# Substitutions in a minibinder against a Chloroflexota NTP pyrophosphohydrolase

The target was an NTP pyrophosphohydrolase from Chloroflexota.

Target sequence: MDINQNKKIIASGGVIYRKNNGGEIIICHRTKTNLYALPKGKSENGENLENTALREVLEETGLQCKIIKSIGTIEYLVPQEGKYLPKEVTFFLMEIIGGNLENHDHEFDTVQWIEIQYAKSILTFESESDIVSRIIESESIT

Starting binder sequence: MTELERKEQILFAAMRYMMRNLGIDLNTAEGRAEYMSGLKELAEALGMSEEEMNEALEEFFADR

The two are predicted to dock like this:
């Protein structure tokens, strides 16, 4: 199996957090694949990671957010045309400052607030569940 | 639902299970071999072509 070392996908996204009900975060769901995911997307035209994350979050969730801090970066390979490309995703902790969930784009079928312990348990990728675990620990959520 | 769509749903369920429960690390040769071996075996049992399997894989990972 071939890895293309000359290309790396750079992406960023957000854990959008609020204190309601002991802590809630935004989770995106695609029905066809039954995929539960954090909002994220690829960097564009020299865009820094923070601006990528805020733009993708706005597009995918309809929410305007501010960044509180970097949480961490995950890395994995994605299949493309019979090869694997390395992908690196940096996640930021975010708070909502505006917007409306009804304005999310077509990327996901539903975008909703989920209680954070349950959200951790339903995320499809273990690496994204680990990102959420870091927030649970750092915010002293039980 | 078409027959292909049903096969795709079975493959997606297997992929979710592997990504959540088996801790497969696609950054290692062992993890890649384990992942592909399992999916290829399942796709063959379902009668999927290699092209159908590859399209389903790309769709599963198409989360931006």
């Amino acid at each position: 199996m071939d890895i293309n070392q000359n290309k790396k996908i750079i992406a960023s996204g957000g854990v959008i957090y609020r204190k309601n009900n002991g802590g809630e975060i935004i989770i995106c769901h695609r029905t066809k694949t039954n995929l539960y995911a954090l909002p994220k997307g690829k960097s564009e035209n020299g865009e820094n990671l923070e601006n990528t994350a805020l733009r993708e979050v706005l597009e995918e969730t309809g929410l305007q957010c501010k960044i509180i801090k970097s949480i961490g970066t995950i890395e994995y390979l994605v299949p493309q045309e019979g090869k694997y490309l390395p992908k690196e995703v940096t996640f930021f902790l975010m708070e909502i400052i505006g917007g409306n969930l009804e304005n999310h784009d077509h990327e996901f079928d539903t975008v909703q607030w989920i209680e954070i312990q349950y959200a951790k348990s339903i995320l499809t990728f273990e690496s994204e569940s680990d990102i959420v675990s870091r927030i649970i620990e750092s915010e002293s959520i039980t | 639902m078409t027959e292909l769509e049903r096969k795709e749903q079975i493959l997606f369920a297997a992929m979710r299970y592997m990504m959540r429960n088996l801790g497969i690390d696609l950054n290692t040769a062992e993890g890649r071999a384990e992942y592909m071996s399992g999916l290829k075996e399942l796709a063959e049992a379902l009668g999927m072509s290699e092209e159908e399997m590859n399209e389903a894989l790309e769709e599963f990972f198409a989360d931006r």

Every structure here was computed, and every binding outcome was inferred from those models rather than measured.

## 1. p.Phe12Gln and p.Glu58Ile

The first candidate paired p.Phe12Gln in binder helix 1 with p.Glu58Ile in helix 3, and it was a poorer predicted binder than the starting design. Phe12 had rested against target Thr33, while Glu58 had hydrogen-bonded to the backbone of target Glu81. Glutamine offers less nonpolar surface, and an isoleucine side chain cannot hydrogen-bond, so either could have been responsible. The candidate had no reliable placement on the target from which to read new contacts.

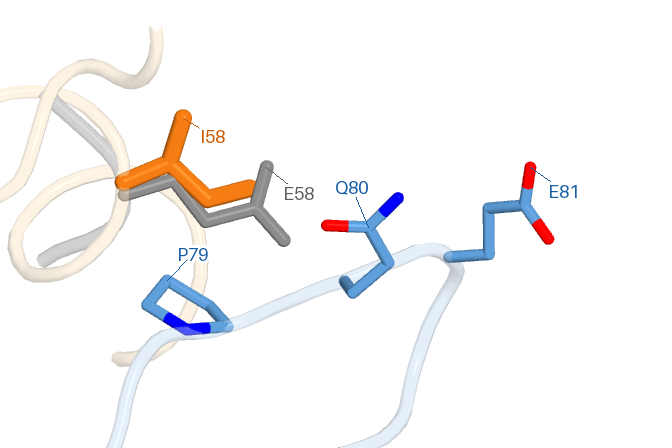
Binder p.Glu58Ile near target Pro79, Gln80 and Glu81, with the old side chain gray, the new one orange and target residues blue. Dashes in these pictures mark polar contacts in a single prediction; the text goes by what most predictions agree on, which may be fewer bonds.

## 2. p.Leu57Asn and p.Phe60Asp

Together, p.Leu57Asn and p.Phe60Asp in helix 3 gave a predicted loss. In the starting design, Leu57 grazed target Pro79 and Phe60 lay against target Phe125. The new complex was too uncertain to interpret, but polar groups plausibly suited these nonpolar partners badly, since they would shed water without gaining hydrogen bonds in return. Neither substitution was kept.

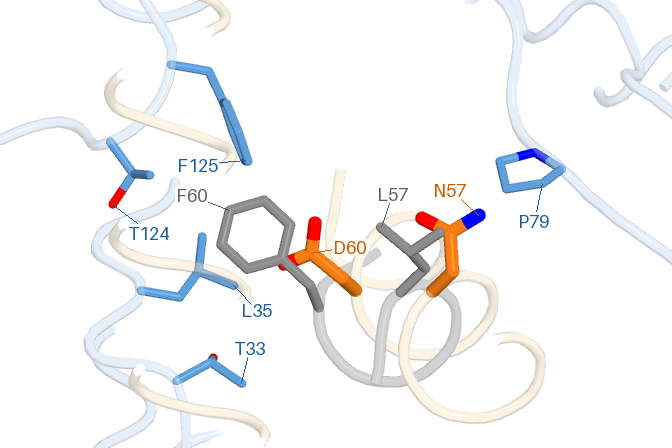
Binder p.Leu57Asn and p.Phe60Asp with target Thr33, Leu35, Pro79, Thr124 and Phe125.

## 3. p.Glu8Asp and p.Arg64Thr

Predicted binding was about unchanged by p.Glu8Asp in helix 1 and p.Arg64Thr at the binder's C terminus. Glu8 had only brushed target Lys32, and the shorter aspartate found no consistent partner. Arg64 had formed salt bridges with target Glu60 and Glu107. Threonine instead settled against target Tyr76 and Phe125, with its backbone hydrogen-bonded to target Lys87.

Elsewhere, binder Asp63 gained contact with target Phe108, and binder Arg16 lost contact with target Thr124. The tail seemed to have traded one set of interactions for a comparable one, and the starting design remained the running best.

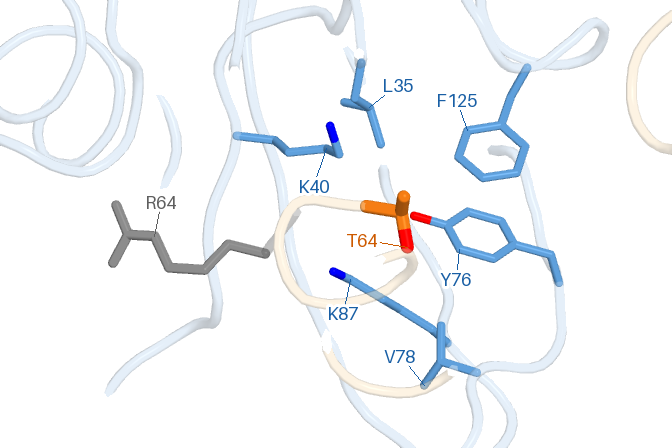
Binder p.Arg64Thr, with the old binder overlaid on the new pose, near target Tyr76, Lys87 and Phe125.

## 4. p.Asp63Pro

Also in the tail, p.Asp63Pro made no appreciable difference to predicted binding and was not adopted. Asp63 had formed salt bridges with target Lys40 and Lys87, whereas proline only skimmed target Arg30, Lys42 and Glu107. Those bridges may have been worth little overall, as often happens where water competes for the charges.

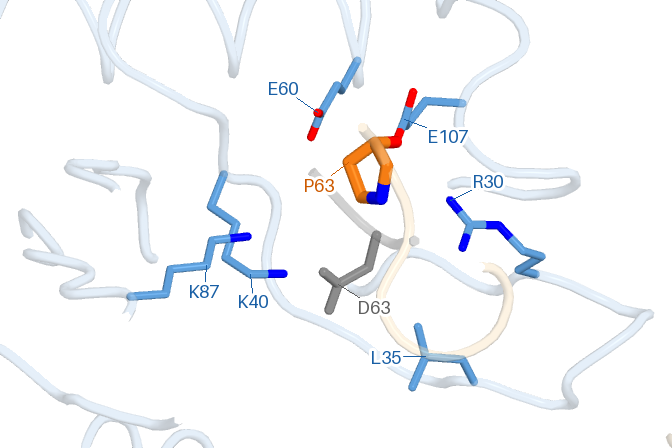
Binder p.Asp63Pro among target Arg30, Lys40, Lys87 and Glu107.

## 5. p.Tyr35Ala

The modelled interface deteriorated with p.Tyr35Ala in helix 2, so the tyrosine stayed. Its ring had made only glancing contact with target Tyr84, yet without it the binder could not be placed with confidence. So light a contact did not readily explain the loss. The ring may also have supported the binder's own fold.

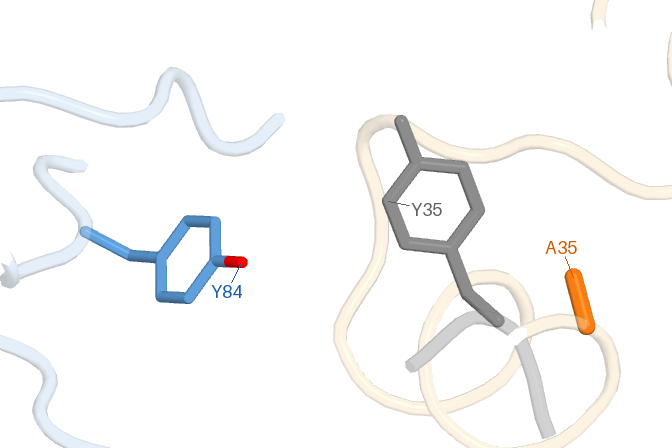
Binder p.Tyr35Ala beside target Tyr84.

## 6. p.Glu59Tyr and p.Phe60Ser

Combining p.Glu59Tyr and p.Phe60Ser in helix 3 produced a large predicted loss. Glu59 had lain along target Lys32 and formed a salt bridge with it, while Phe60 had met target Phe125. The pair removed both a complementary charge and an aromatic contact, and no dependable binding arrangement emerged. This was the second rejected candidate with a polar residue at position 60, although neither isolated that change.

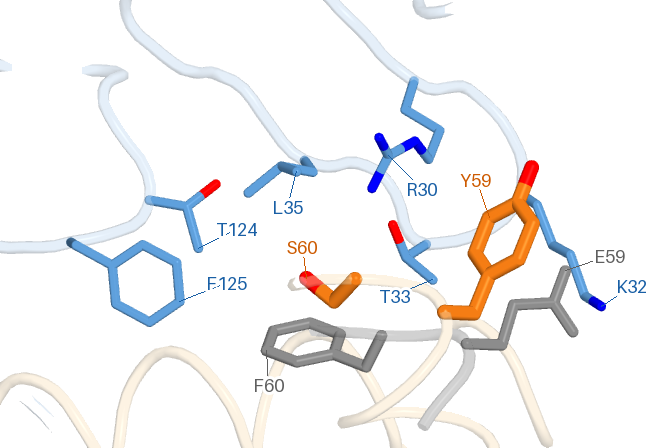
Binder p.Glu59Tyr and p.Phe60Ser with target Arg30, Lys32, Leu35 and Phe125.

## 7. p.Arg20Lys and p.Phe61Trp

Combining p.Arg20Lys in helix 1 and p.Phe61Trp in helix 3 produced a large predicted gain, and this candidate became the running best.

Arg20 had hydrogen-bonded to target Ser129 and to the target backbone at Lys120, Ser121 and Leu123. Lysine kept these bonds except the one to Ser121, and added packing against target Thr124 and a salt bridge with target Glu126. Trp61 retained the phenylalanine's contacts with target Pro79 and Phe125 and also reached Val78, suggesting that the larger ring covered this hydrophobic patch more fully.

In the binder's loop, Leu26 now met target Pro79, and Asn27 hydrogen-bonded to the backbone of target Leu77. Because the substitutions arrived together, neither could be credited alone.

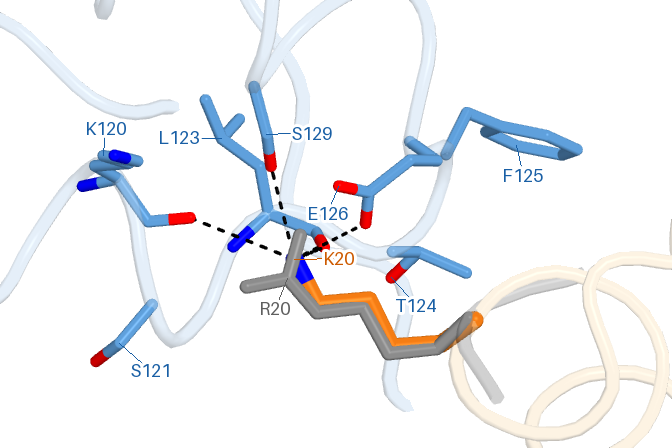
Binder p.Arg20Lys with target Lys120, Ser121, Leu123, Thr124, Glu126 and Ser129.

## 8. p.Phe12Leu

Made on the new running best, p.Phe12Leu in helix 1 was predicted to impair binding severely and was dropped. Phe12 had pressed against target Lys32 and Thr33, and the leucine version gave no trustworthy pose. Hydrophobicity alone was apparently insufficient here, perhaps because a broad, flat ring covers those side chains better than a shorter, branched group.

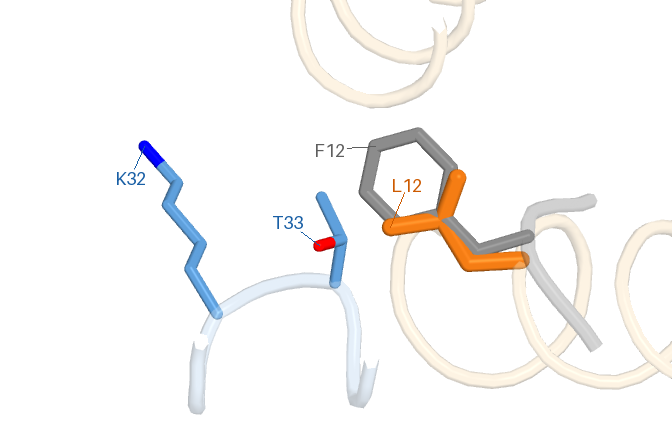
Binder p.Phe12Leu beside target Lys32 and Thr33.

## 9. p.Arg16Gln

A turn further along helix 1, p.Arg16Gln made a much poorer predicted binder. Arg16 had hydrogen-bonded to the backbone of target Thr33 and stretched across target Asn34, Leu35 and Thr124. Glutamine kept only the Thr124 contact, and binder Lys20 also lost its links to target Lys120, Glu126 and Ser129. Arginine's length and hydrogen-bond donors probably let it span two separate target segments, and it was retained.

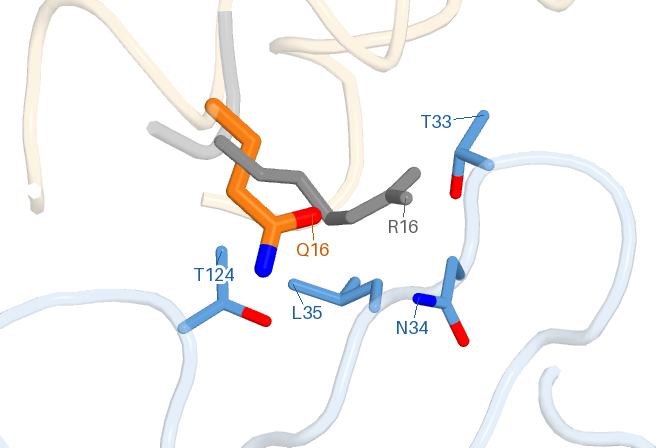
Binder p.Arg16Gln with target Thr33, Asn34, Leu35 and Thr124.

## 10. p.Gln9Trp

With p.Gln9Trp in helix 1, the modelled interface deteriorated. Glutamine's hydrogen bond to the backbone of target Lys32 gave way to ring packing against target Lys32 and Asn34. Extra bulk on this polar edge seemingly did not repay the lost bond, and the running best stood.

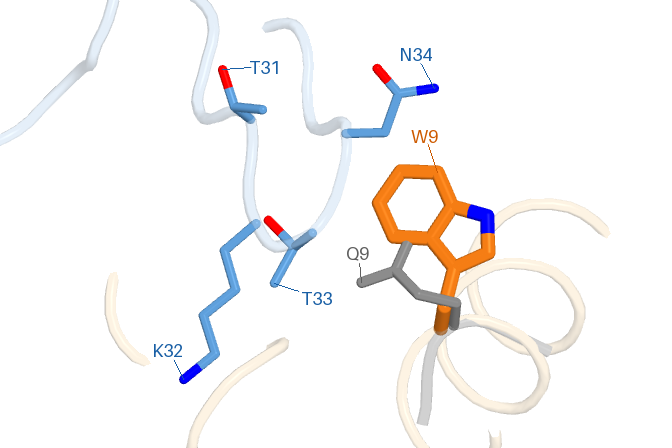
Binder p.Gln9Trp alongside target Thr31, Lys32, Thr33 and Asn34.

## 11. p.Met36Glu

With p.Met36Glu in helix 2, the modelled interface improved, and the substitution was carried forward. Methionine had simply leaned on target Met1. Glutamate preserved that contact, hydrogen-bonded to the Met1 backbone, and both touched and hydrogen-bonded to target Tyr84.

Other contacts shifted too. Binder Leu26, Tyr35 and Asp63 gained packing against target Tyr84, Pro79 and Phe108, respectively, while binder Lys20, Leu57 and Glu58 lost their respective contacts with target Lys120, Pro79 and Glu81. The gain could therefore have come from the new bonds, the removal of methionine or this wider resettling.

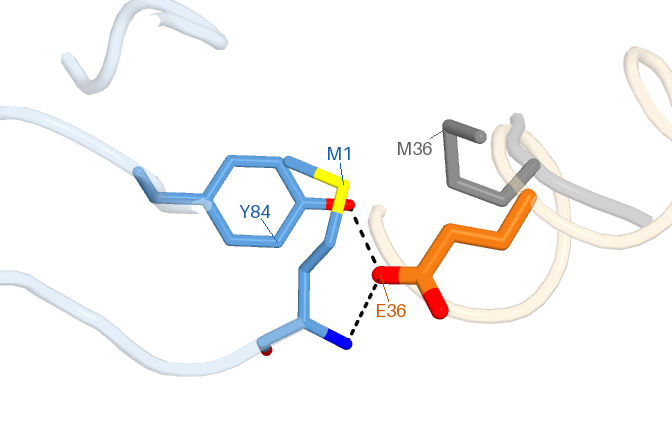
Binder p.Met36Glu with target Met1 and Tyr84.

## 12. p.Arg16Lys and p.Glu36Pro

The candidate carrying p.Arg16Lys in helix 1 and p.Glu36Pro in helix 2 showed a steep predicted loss and was discarded. Arg16 had engaged target Thr33, Asn34, Leu35 and Thr124, and Glu36 had engaged target Met1 and Tyr84. Their replacements could not be reliably positioned. Lysine keeps the charge but lacks arginine's flat guanidinium group, and proline tends to disrupt helices, so either or both could have done the damage.

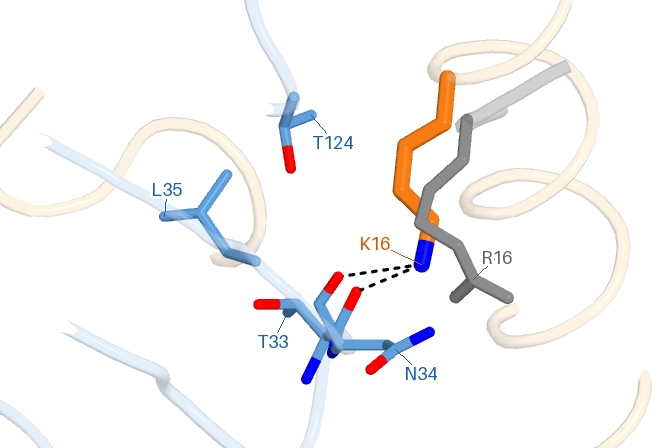
Binder p.Arg16Lys with target Thr33, Asn34, Leu35 and Thr124.

## 13. p.Asp63Asn

Back in the tail, p.Asp63Asn was predicted to improve binding and joined the running best. By this stage Asp63 formed a salt bridge with target Arg30 but also sat near the negative charge of target Glu107. Asparagine hydrogen-bonded to both, while keeping the backbone bond to target Lys40 and the contact with target Phe108. Binder Glu59 picked up a salt bridge with target Arg30.

The neutral amide probably relieved repulsion with little change in shape. That fitted the earlier proline result, where the negative charge had also seemed dispensable.

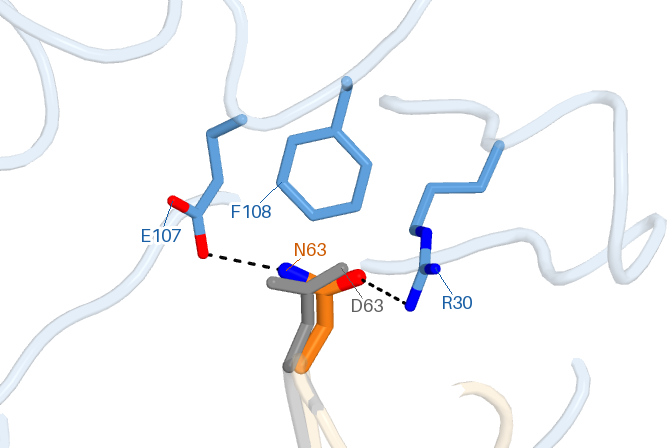
Binder p.Asp63Asn among target Arg30, Glu107 and Phe108.

## 14. p.Arg32Val

In helix 2, p.Arg32Val yielded a far poorer predicted binder and was not kept. Valine touched target Leu77 and Tyr84 just as arginine had, so the local partners did not explain the result. Further away, binder Leu26 lost contact with target Pro79 and Tyr84, and binder Glu8 lost a salt bridge it had acquired with target Lys32, although binder Lys20 regained polar contacts. A short, beta-branched residue, less suited to a helix, may have altered how the binder sat.

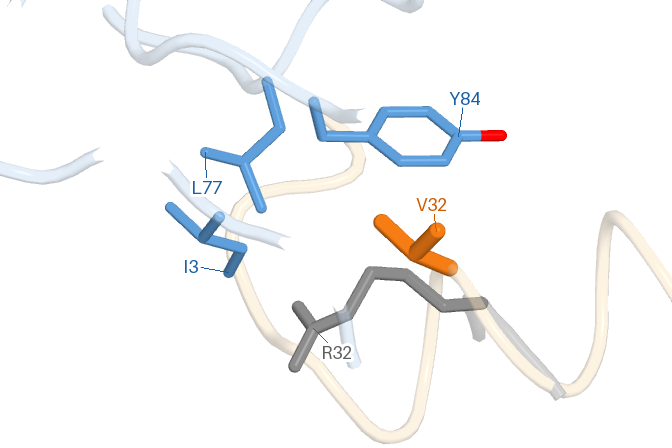
Binder p.Arg32Val with target Ile3, Leu77 and Tyr84.

## 15. p.Phe60Arg

On its own, p.Phe60Arg in helix 3 made the modelled interface deteriorate sharply. Phe60 lay against target Leu35 in the running best, whereas arginine made only marginal contact with target Thr33, Thr124 and Phe125. Binder Arg16 shifted from target Thr33 and Asn34 toward Ile122 and Thr124, and the salt bridge between binder Glu8 and target Lys32 disappeared. Together with the aspartate and serine candidates, this suggested that the site needed a nonpolar side chain. Phenylalanine stayed.

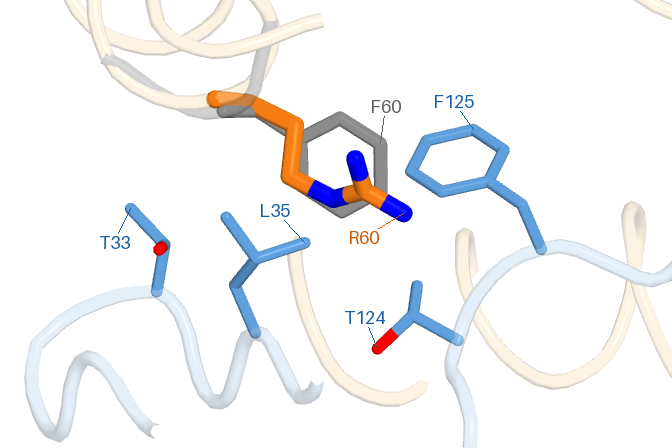
Binder p.Phe60Arg with target Thr33, Leu35, Thr124 and Phe125.

## 16. p.Glu36Ala

Predicted binding held about level after p.Glu36Ala in helix 2, and the running best kept its glutamate. Alanine gave up the packing and hydrogen bonds with target Met1 and Tyr84 and made no lasting contact of its own. Those interactions therefore appeared dispensable, and the earlier gain here may have owed more to removing methionine.

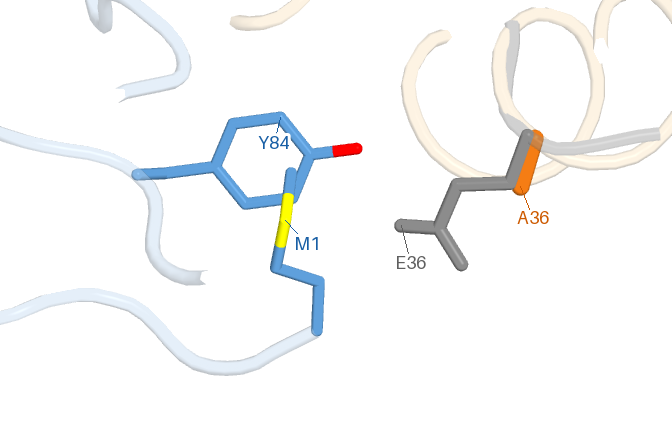
Binder p.Glu36Ala with target Met1 and Tyr84.

## 17. p.Trp61Phe and p.Asn63Asp

Two reversions, p.Trp61Phe in helix 3 and p.Asn63Asp in the tail, brought a large predicted loss and were rejected. Phenylalanine still reached target Val78, Pro79 and Phe125, though with a smaller ring. Aspartate restored the salt bridge with target Arg30 along with the like-charge approach to target Glu107.

Binder Glu8, Arg16 and Tyr35 lost contacts with target Lys32, Leu35 and Tyr84, respectively, while binder Lys20 and Glu58 regained polar ones. Candidate 13 had already favored asparagine over aspartate. The larger effect here hinted that tryptophan mattered too, without isolating it.

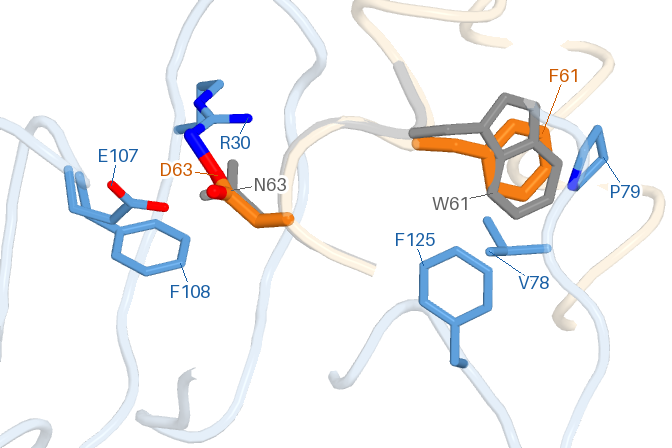
Binder p.Trp61Phe and p.Asn63Asp with target Arg30, Val78, Pro79, Glu107, Phe108 and Phe125.

## The final design and what the predictions favored

The best design overall was candidate 13, a far better predicted binder than the start, with a confidently modelled interface. It carried p.Arg20Lys, p.Met36Glu, p.Phe61Trp and p.Asp63Asn.

Final binder sequence: MTELERKEQILFAAMRYMMKNLGIDLNTAEGRAEYESGLKELAEALGMSEEEMNEALEEFWANR

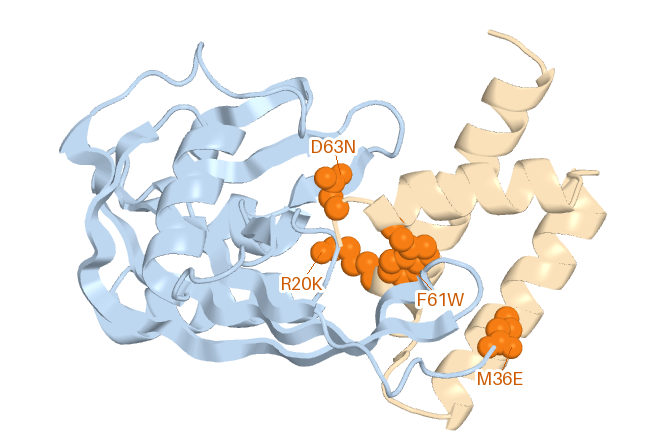
The final complex, with the target pale blue, the binder pale orange and side chains that differ from the start shown as orange spheres.

The predictions favored aromatic side chains at three binder positions: Phe12 against target Lys32 and Thr33, Phe60 against target Leu35, and Trp61 across target Val78, Pro79 and Phe125. They also favored long, basic residues that hydrogen-bonded to the target backbone, with binder Arg16 reaching target Thr33 and binder Lys20 reaching target Ser121 and Leu123. Support for Lys20 and Trp61 came only from paired substitutions.

Near target Tyr84, the models preferred keeping binder Arg32 and Tyr35, while position 36 accepted glutamate or alanine about equally. At position 63 they preferred a neutral amide able to bond with both target Arg30 and Glu107.

The changes to avoid, by these predictions, were polar or charged residues at binder position 60, loss of the ring at 12 or 35, glutamine at 16, valine at 32, tryptophan at 9, and a negative charge beside target Glu107.